A nanobody designed against a Bacteroidota NAD-dependent epimerase/dehydratase family protein

Target (possibly a single domain of the protein): MKYLVTGGAGFIGSNIAEELLRRGENVRILDNFATGKRENIADIKPSLEKEGKGEHFNKLEVVEGDIRSYHIVRDAVDGVDFILHQAALPSVPRSVKDPLTTDEVNVAGTLNVLNAAKDCRVKRIVYPVK

Starting nanobody: QVQLVESGGGLVQAGGSLRLSCAASGITDSILAMGWYRQAPGKERELVAGIKIRSGTTYYADSVKGRFTISRDNAKNTVYLQMNSLKPEDTAVYYCAALVLLPGFELYWGQGTQVTVSS

The predicted pose of the binder on its target:
């Protein structure tokens, strides 16, 4: 199966991607690296190697992009069976002076993911809950 | 399925230290990662520190790197957060979280423990 993990360079998203790769699944990460870290992705390979599954790292594709761009999201969703939408998690403290801007980004990006999933006939989208 | 119990919060002067503990119980063999989040009044919950269970690899927010240390006692299914050189900005409710693999991915949360750093 092929999974898209939005926010996959964050702590939670990279752990999810690692587990899917360990199980032999194909994984695409979409992250704009605003709060996500390349170290989180890089650390997956040695983790898999300790279990004799280093070759599973070849099933990972990393796409740098912002979910607010529909074109980027549409390309990232193409050919994907499941979406784990982790980029909706707050990853920086929201400013009291600008809480509406943060909400607008989350809504617009989520709408792009939902529309692309419909267009690409994705089997299931999973959101973070609480 | 999984229960998380935090302890160790309290009031401390700036520059002081606290050690938080989070004991996991229940079906703990499906835990992929554990971590500490914090939430200050009027702010979103943010990841402070995390640990990957299989590899032991640690993660820290930039704001706490060098001051906080996450560790784990596998025999007791417990994670710790050693918080040194505390600042008033560290004042928050600290939550333990566990990422669990079931027929999906779920985050489990503890009840939270208050940390207050006075100037």
């Amino acid at each position: 199966m092929k999974y898209l993990v939005t926010g996959g360079a964050g702590f939670i998203g990279s752990n999810i991607a690692e587990e899917l790769l360990r199980r032999g699944e194909n994984v695409r990460i979409l992250d704009n690296f605003a709060t996500g870290k390349r170290e989180n992705i890089a650390d997956i390979k040695p983790s898999l190697e300790k279990e004799g599954k280093g070759e599973h790292f070849n099933k990972l594709e990393v796409v740098e992009g912002d979910i607010r761009s529909y074109h980027i999201v549409r390309d990232a969703v193409d050919g994907v069976d499941f979406i784990l939408h982790q980029a909706a998690l707050p990853s920086v403290p929201r400013s009291v002076k600008d809480p509406l801007t943060t909400d607008e980004v989350n809504v617009a990006g989520t709408l792009n993911v939902l529309n692309a999933a419909k267009d690409c006939r994705v089997k299931r989208i999973v959101y973070p809950v609480k | 399925q999984v229960q998380l119990v935090e302890s160790g919060g309290g009031l401390v002067q700036a520059g002081g230290s606290l050690r938080l503990s989070c004991a996991a119980s229940g079906i703990t063999d499906s835990i992929l990662a554990m971590g500490w989040y914090r939430q200050a009044p009027g702010k979103e919950r943010e990841l402070v520190a995390g640990i990957k269970i299989r590899s032991g690899t640690t993660y820290y927010a930039d704001s706490v790197k060098g001051r906080f240390t996450i560790s784990r006692d596998n025999a007791k299914n417990t994670v710790y957060l050693q918080m040194n050189s505390l600042k008033p900005e560290d004042t928050a409710v600290y939550y333990c979280a566990a990422l669990v693999l079931l027929p999906g991915f779920e985050l489990y949360w503890g009840q939270g423990t208050q940390v207050t750093v006075s100037s």

Residues are numbered sequentially along each chain, without an antibody numbering scheme. The site centered on the target helix running from F11 to R23. Its nonpolar residues F11, I12, I16 and L20, together with L84 on a strand, met the binder's A33, L47, L99 and F105. Around them lay charged target residues, including E18, K37 and E51, which formed salt bridges with the binder's K52, D62 and R54, respectively.

Nothing was measured at the bench: all structures were computed, and each effect was judged from a prediction model's score for the interface. Each variant was made from, and compared with, the best design so far, and its substitution was dropped unless stated otherwise.

(1) F105I changed a CDR3 residue whose ring lay against target I16, E19, L20 and L84. Predicted binding was far weaker, and the model could no longer place the nanobody with confidence. Isoleucine is also hydrophobic, but it is smaller and branches close to the backbone, so it probably could not cover the patch as the flat ring had.

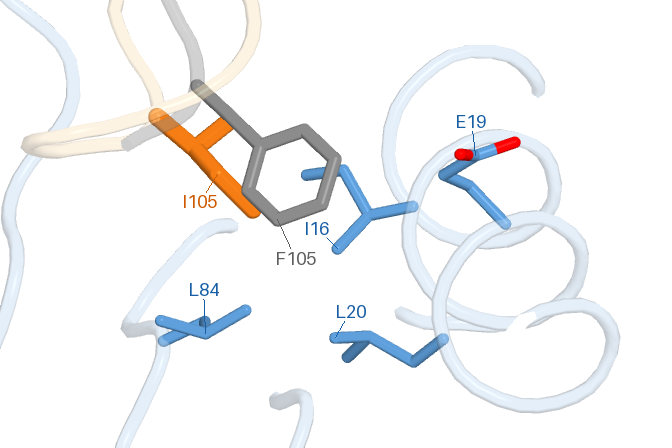
F105I is shown with the old side chain in gray, the new one in orange, and target I16, E19, L20 and L84 in blue. Throughout, dashed lines are the polar contacts of just the one model drawn; the text goes by what most predictions agree on, which may be fewer bonds.

(2) L32Q altered a CDR1 leucine that rested on target E19. The substitution was strongly disfavored by the calculation, and no reliable binding mode emerged. Leucine may have been covering the nonpolar stem of the glutamate, a role less suited to a polar amide.

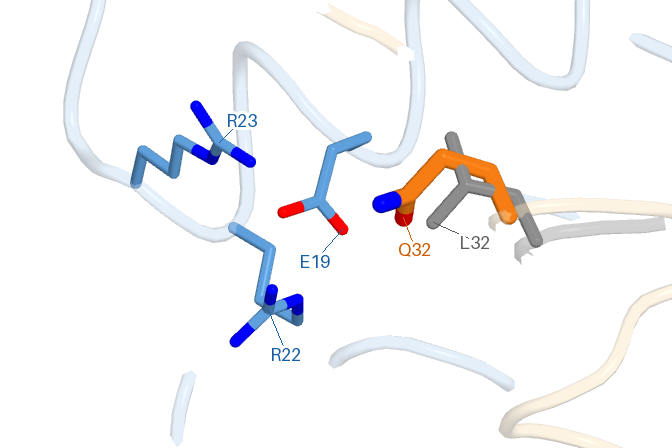
L32Q is shown beside target E19, R22 and R23.

(3) F105L returned to the ring that contacted target I16, E19, L20 and L84. This variant was far inferior by the score, with its placement on the target uncertain. Leucine lacks isoleucine's branch near the backbone, so their shared shortcoming was more likely the loss of the broad aromatic surface.

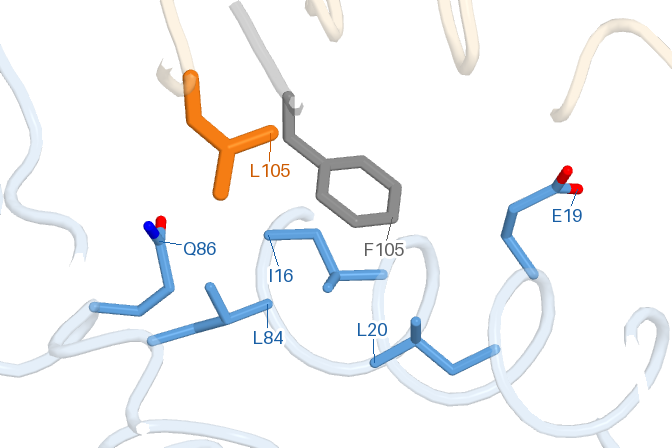
F105L is shown among target I16, E19, L20, L84 and Q86.

(4) G50L added a side chain to a CDR2 glycine that only grazed target F11. It was predicted to weaken binding greatly, and the complex became poorly defined. The binder's A33, L47 and Y59 already surrounded F11, and the glycine may have left the space that this target ring needed.

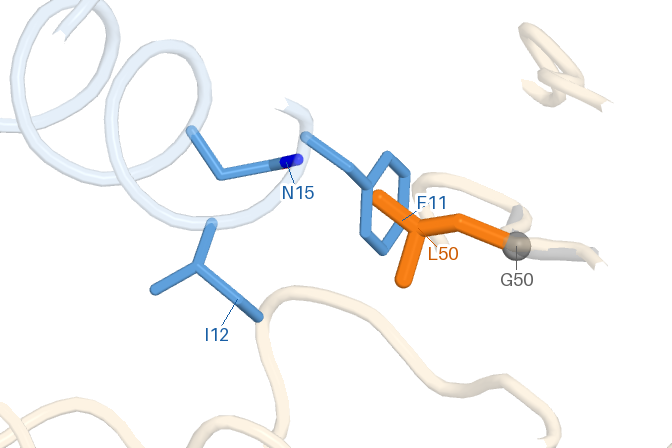
G50L is overlaid on the earlier design's pose, with target F11, I12 and N15.

(5) G104E introduced a negative charge at a CDR3 position with no consistent target contact. Predicted binding was much stronger, and the variant became the best design so far. E104 formed a salt bridge with target R124. The binder's F105 also reached target P128, and its L107 made a backbone-to-backbone hydrogen bond with that proline, while its Y59 lost contact with target K37. The new charge pair probably anchored CDR3 and helped neighboring residues settle against the end of the target chain.

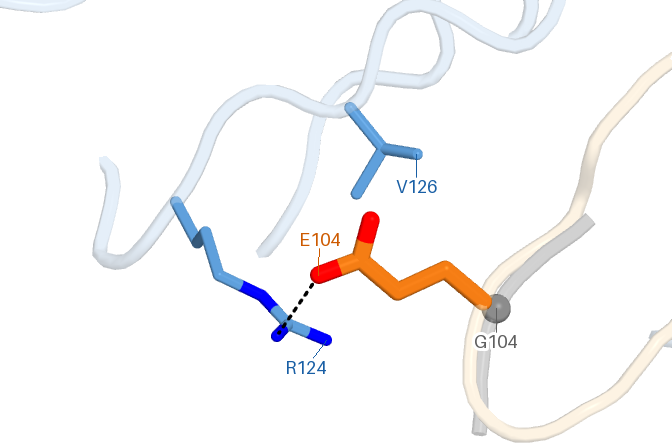
G104E is shown near target R124 and V126.

(6) L107W enlarged the CDR3 residue that touched target V129 and hydrogen bonded through its backbone to target P128. The calculation heavily disfavored it and gave no trustworthy arrangement of the two proteins. The indole was perhaps too bulky to fit while the backbones stayed close enough to bond.

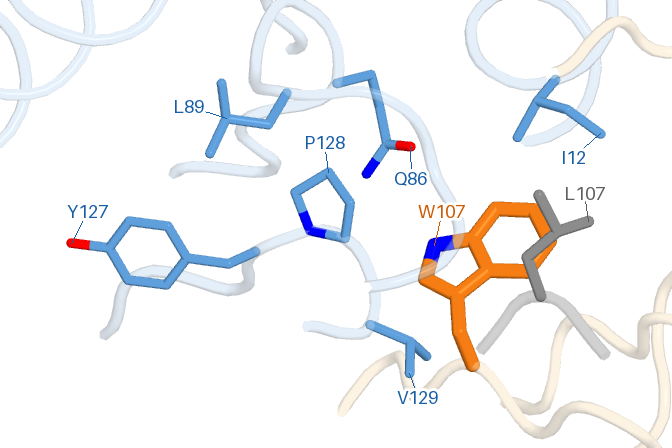
L107W is shown with target I12, Q86, L89, Y127, P128 and V129.

(7) E106D shortened an acidic CDR3 side chain that lay along target K130. Predicted binding was weaker. D106 only brushed target P128 and K130. Elsewhere, the binder's R45 gained contact with target S91 and its Y60 a backbone hydrogen bond to target K37, but these did not compensate. With the charge unchanged, the likely cause was the shorter reach of aspartate.

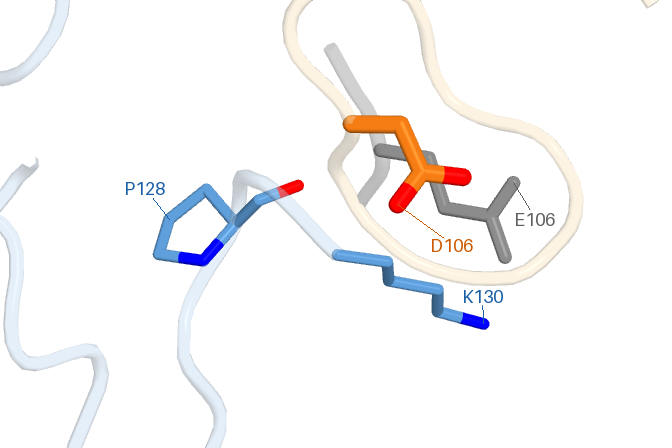
E106D is shown next to target P128 and K130.

(8) G50S placed a small polar side chain on the glycine at the edge of target F11. The result was far inferior by the score, and the model did not settle on a binding mode. As both serine and leucine fared badly, the position seemed to lack room for a side chain, although a need for glycine's backbone freedom could also explain it.

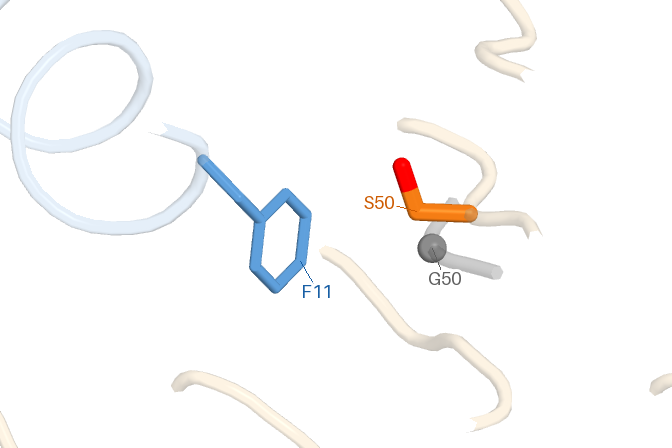
G50S is shown beside target F11.

(9) L99M replaced a CDR3 leucine seated against target I12, N15 and I16. The substitution was predicted to weaken binding sharply, leaving the nanobody's position in doubt. Methionine has a similar volume but is longer, unbranched and more flexible, and it may have fitted the helix surface less snugly.

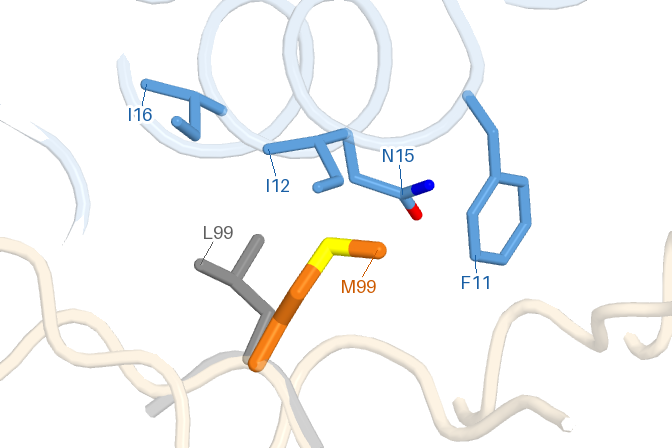
L99M is shown with target F11, I12, N15 and I16.

(10) L101F put an aromatic ring in place of a CDR3 leucine that, in the best design so far, touched target E19. It was strongly favored by the calculation and was carried forward alongside E104. F101 touched the same glutamate, so the contacts did not explain the gain. A broader nonpolar face may simply have covered this part of the helix better.

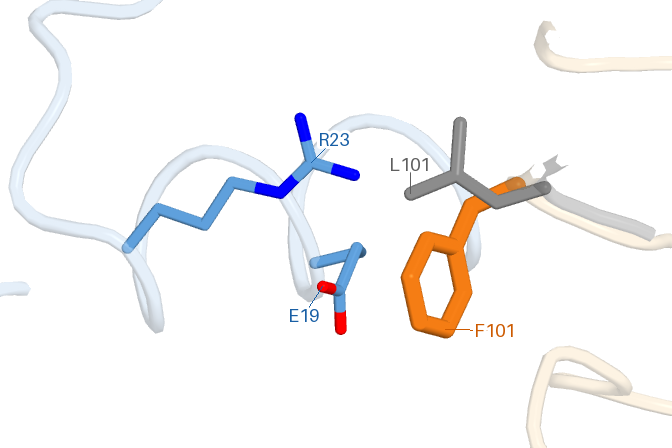
L101F is shown near target E19 and R23.

(11) K52H exchanged a CDR2 lysine that leaned on target N15 and formed a salt bridge with target E18. Predicted binding was stronger, and this variant, which kept E104 and F101, became the best design so far. H52 lay against E18 and hydrogen bonded to it. The binder's Y37 gained contact with target F11, and its S55 gained a hydrogen bond to target S47 and a backbone hydrogen bond to target K50. The compact ring may have let CDR2 sit closer while still giving E18 a polar partner, outweighing the lost salt bridge.

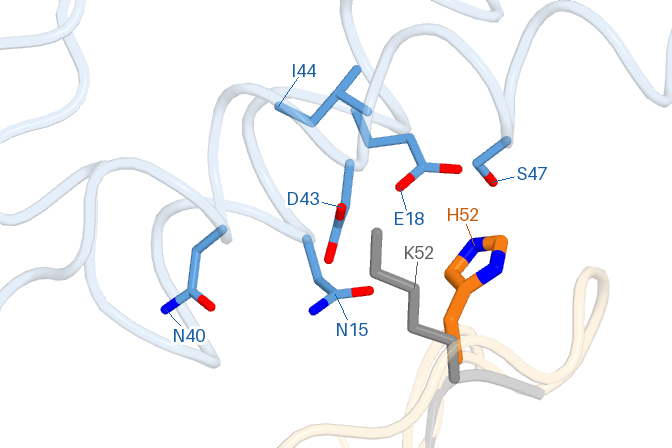
K52H is shown among target N15, E18, N40, D43, I44 and S47.

(12) A33L enlarged a CDR1 alanine tucked against target F11 and N15. Predicted binding was much weaker, and no dependable complex was obtained. The space probably held little more than a methyl group, so that leucine would have pushed the helix away.

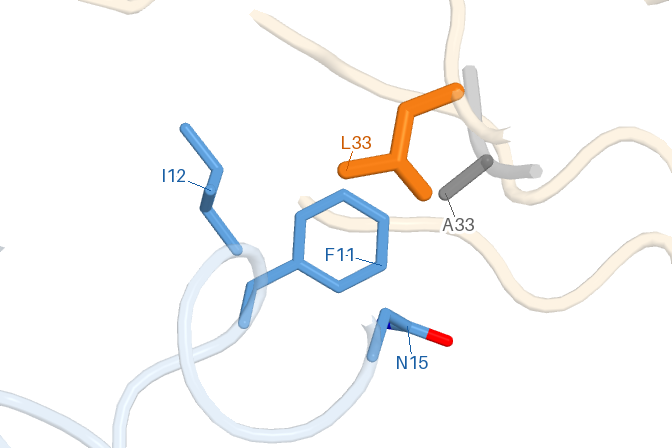
A33L is shown with target F11, I12 and N15.

(13) F105W offered a larger aromatic side chain where phenylalanine now contacted target I16, E19, L20, L84 and P128. The variant was far inferior by the score and could not be positioned with any certainty. Aromatic character alone was evidently insufficient. Taken with the smaller replacements, this suggested a pocket closely matched to phenylalanine in size and shape.

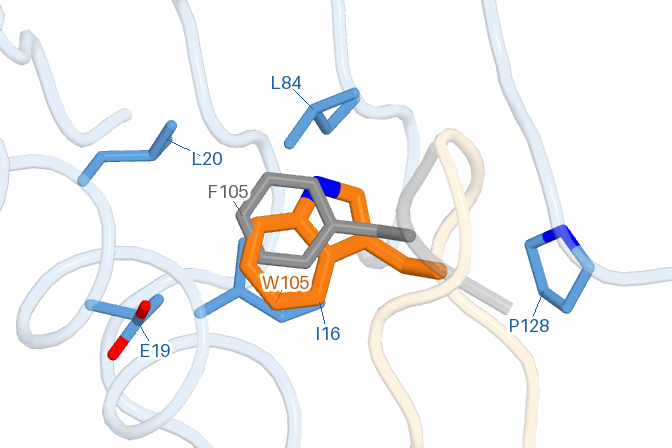
F105W is shown among target I16, E19, L20, L84 and P128.

(14) L99M was tried again, now with F101 and H52 present and the leucine still against target I12, N15 and I16. The calculation again strongly disfavored it, and the binding mode was unresolved. The gains made elsewhere had apparently not relaxed the shape requirement here.

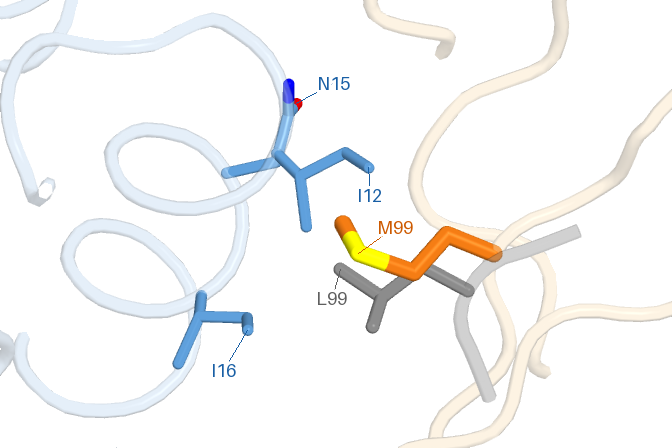
L99M is shown beside target I12, N15 and I16.

(15) F101R put a positive charge in place of the CDR3 ring, which by this stage rested on target R23. It was predicted to weaken binding greatly. R101 sat close to the like charges of target R22 and R23. The binder's H52 gained contact and a hydrogen bond with target N15, and its Y59 regained target K37, but its Y37 left target F11 and its S55 lost the bonds to target S47 and K50. Repulsion and the loss of the ring probably shifted the nanobody, despite the acidic target E19 nearby.

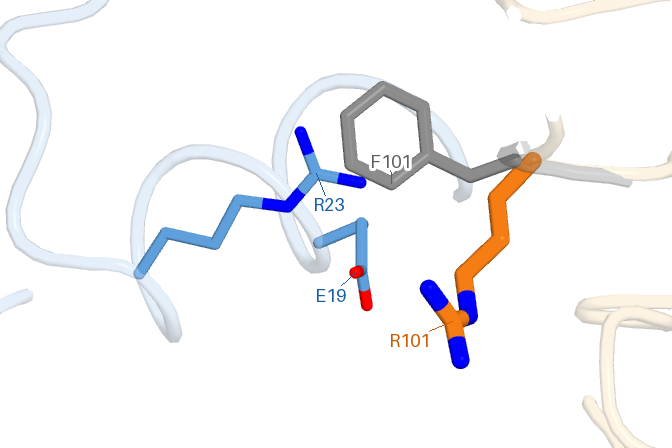
F101R is shown near target E19 and R23.

(16) F105L was retested in the current background, where the ring spanned target I16, E19, L20, L84 and P128. Predicted binding was once more far weaker, with no convincing placement. The added contacts elsewhere seemed unable to make up for an underfilled pocket.

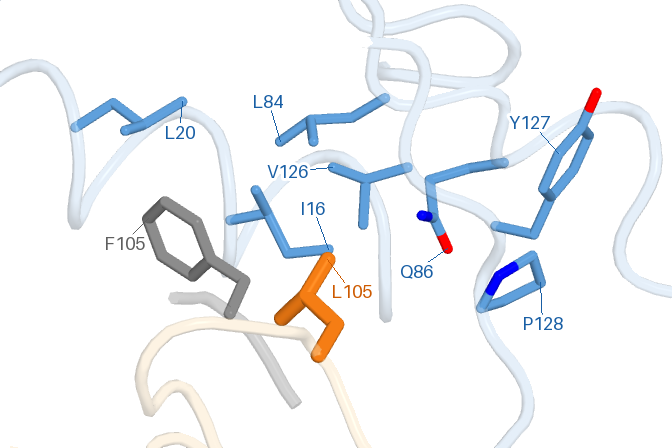
F105L is shown with target I16, L20, L84, Q86, V126, Y127 and P128.

(17) L99I moved the side-chain branch of the residue contacting target I12, N15 and I16. The variant was inferior by the score, though less severely than with methionine. I99 touched target F11 and I12 but no longer N15 or I16, and the binder's F105 lost target P128. A branch nearer the backbone probably redirected the side chain and disturbed CDR3, again pointing to shape over hydrophobicity alone.

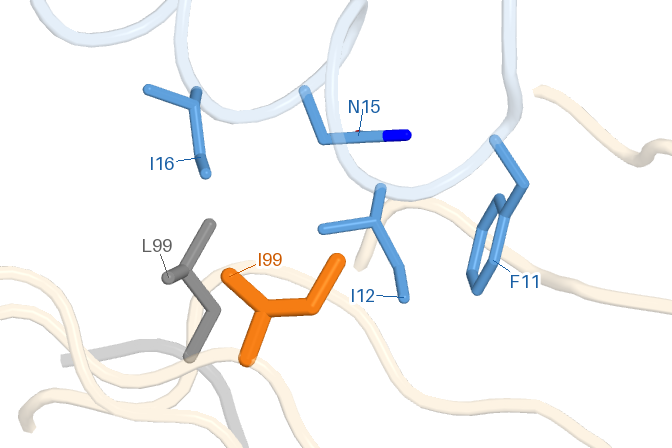
L99I is shown among target F11, I12, N15 and I16.

(18) L107F introduced a ring where leucine touched target I12 and V129 and bonded through its backbone to target P128. The calculation disfavored it by a wide margin and yielded no credible binding mode. As with tryptophan, a rigid aromatic group probably crowded a space suited to leucine.

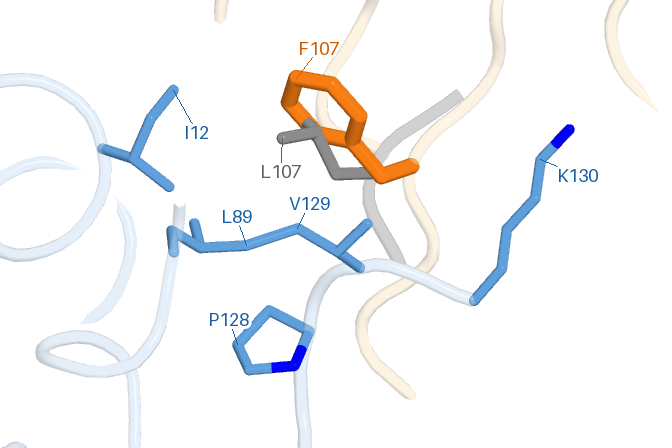
L107F is shown with target I12, L89, P128, V129 and K130.

The best design overall was variant 11, carrying G104E, L101F and K52H. Its predicted binding was far stronger than that of the starting nanobody, and its interface was modeled with confidence.

Final nanobody: QVQLVESGGGLVQAGGSLRLSCAASGITDSILAMGWYRQAPGKERELVAGIHIRSGTTYYADSVKGRFTISRDNAKNTVYLQMNSLKPEDTAVYYCAALVFLPEFELYWGQGTQVTVSS

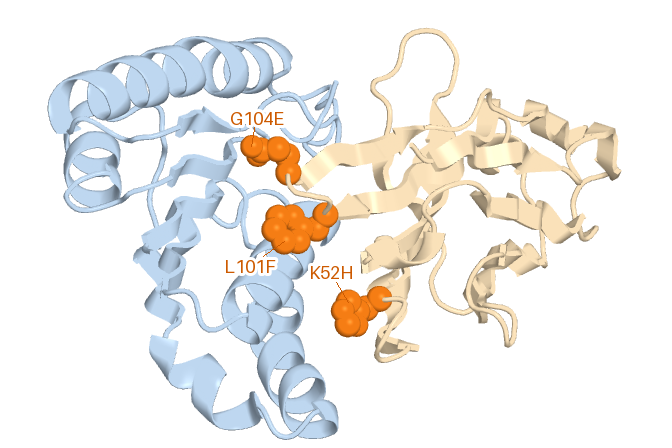
The final complex is shown with the target in pale blue, the binder in pale orange, and side chains that differ from the start as orange spheres.

The predictions favored a closely fitted nonpolar core. On the binder, this meant phenylalanine at 105 against target I16, L20 and L84, leucine at 99 against target I12, N15 and I16, and leucine at 107 beside target I12 and V129, with its backbone bonded to target P128. Near target F11, they favored keeping the binder's A33 and G50 small. Along target E19 and R23, they favored nonpolar cover from the binder's L32 and F101.

At the rim, the calculations preferred long acidic side chains at binder positions 104 and 106, which paired with target R124 and K130 in the final model, and histidine over lysine at 52, facing target E18. They argued against added bulk at binder positions 33, 50 and 107, a polar amide at 32, and a positive charge at 101 beside target R22 and R23. Even conservative hydrophobic exchanges at 99 and 105 were predicted to weaken binding.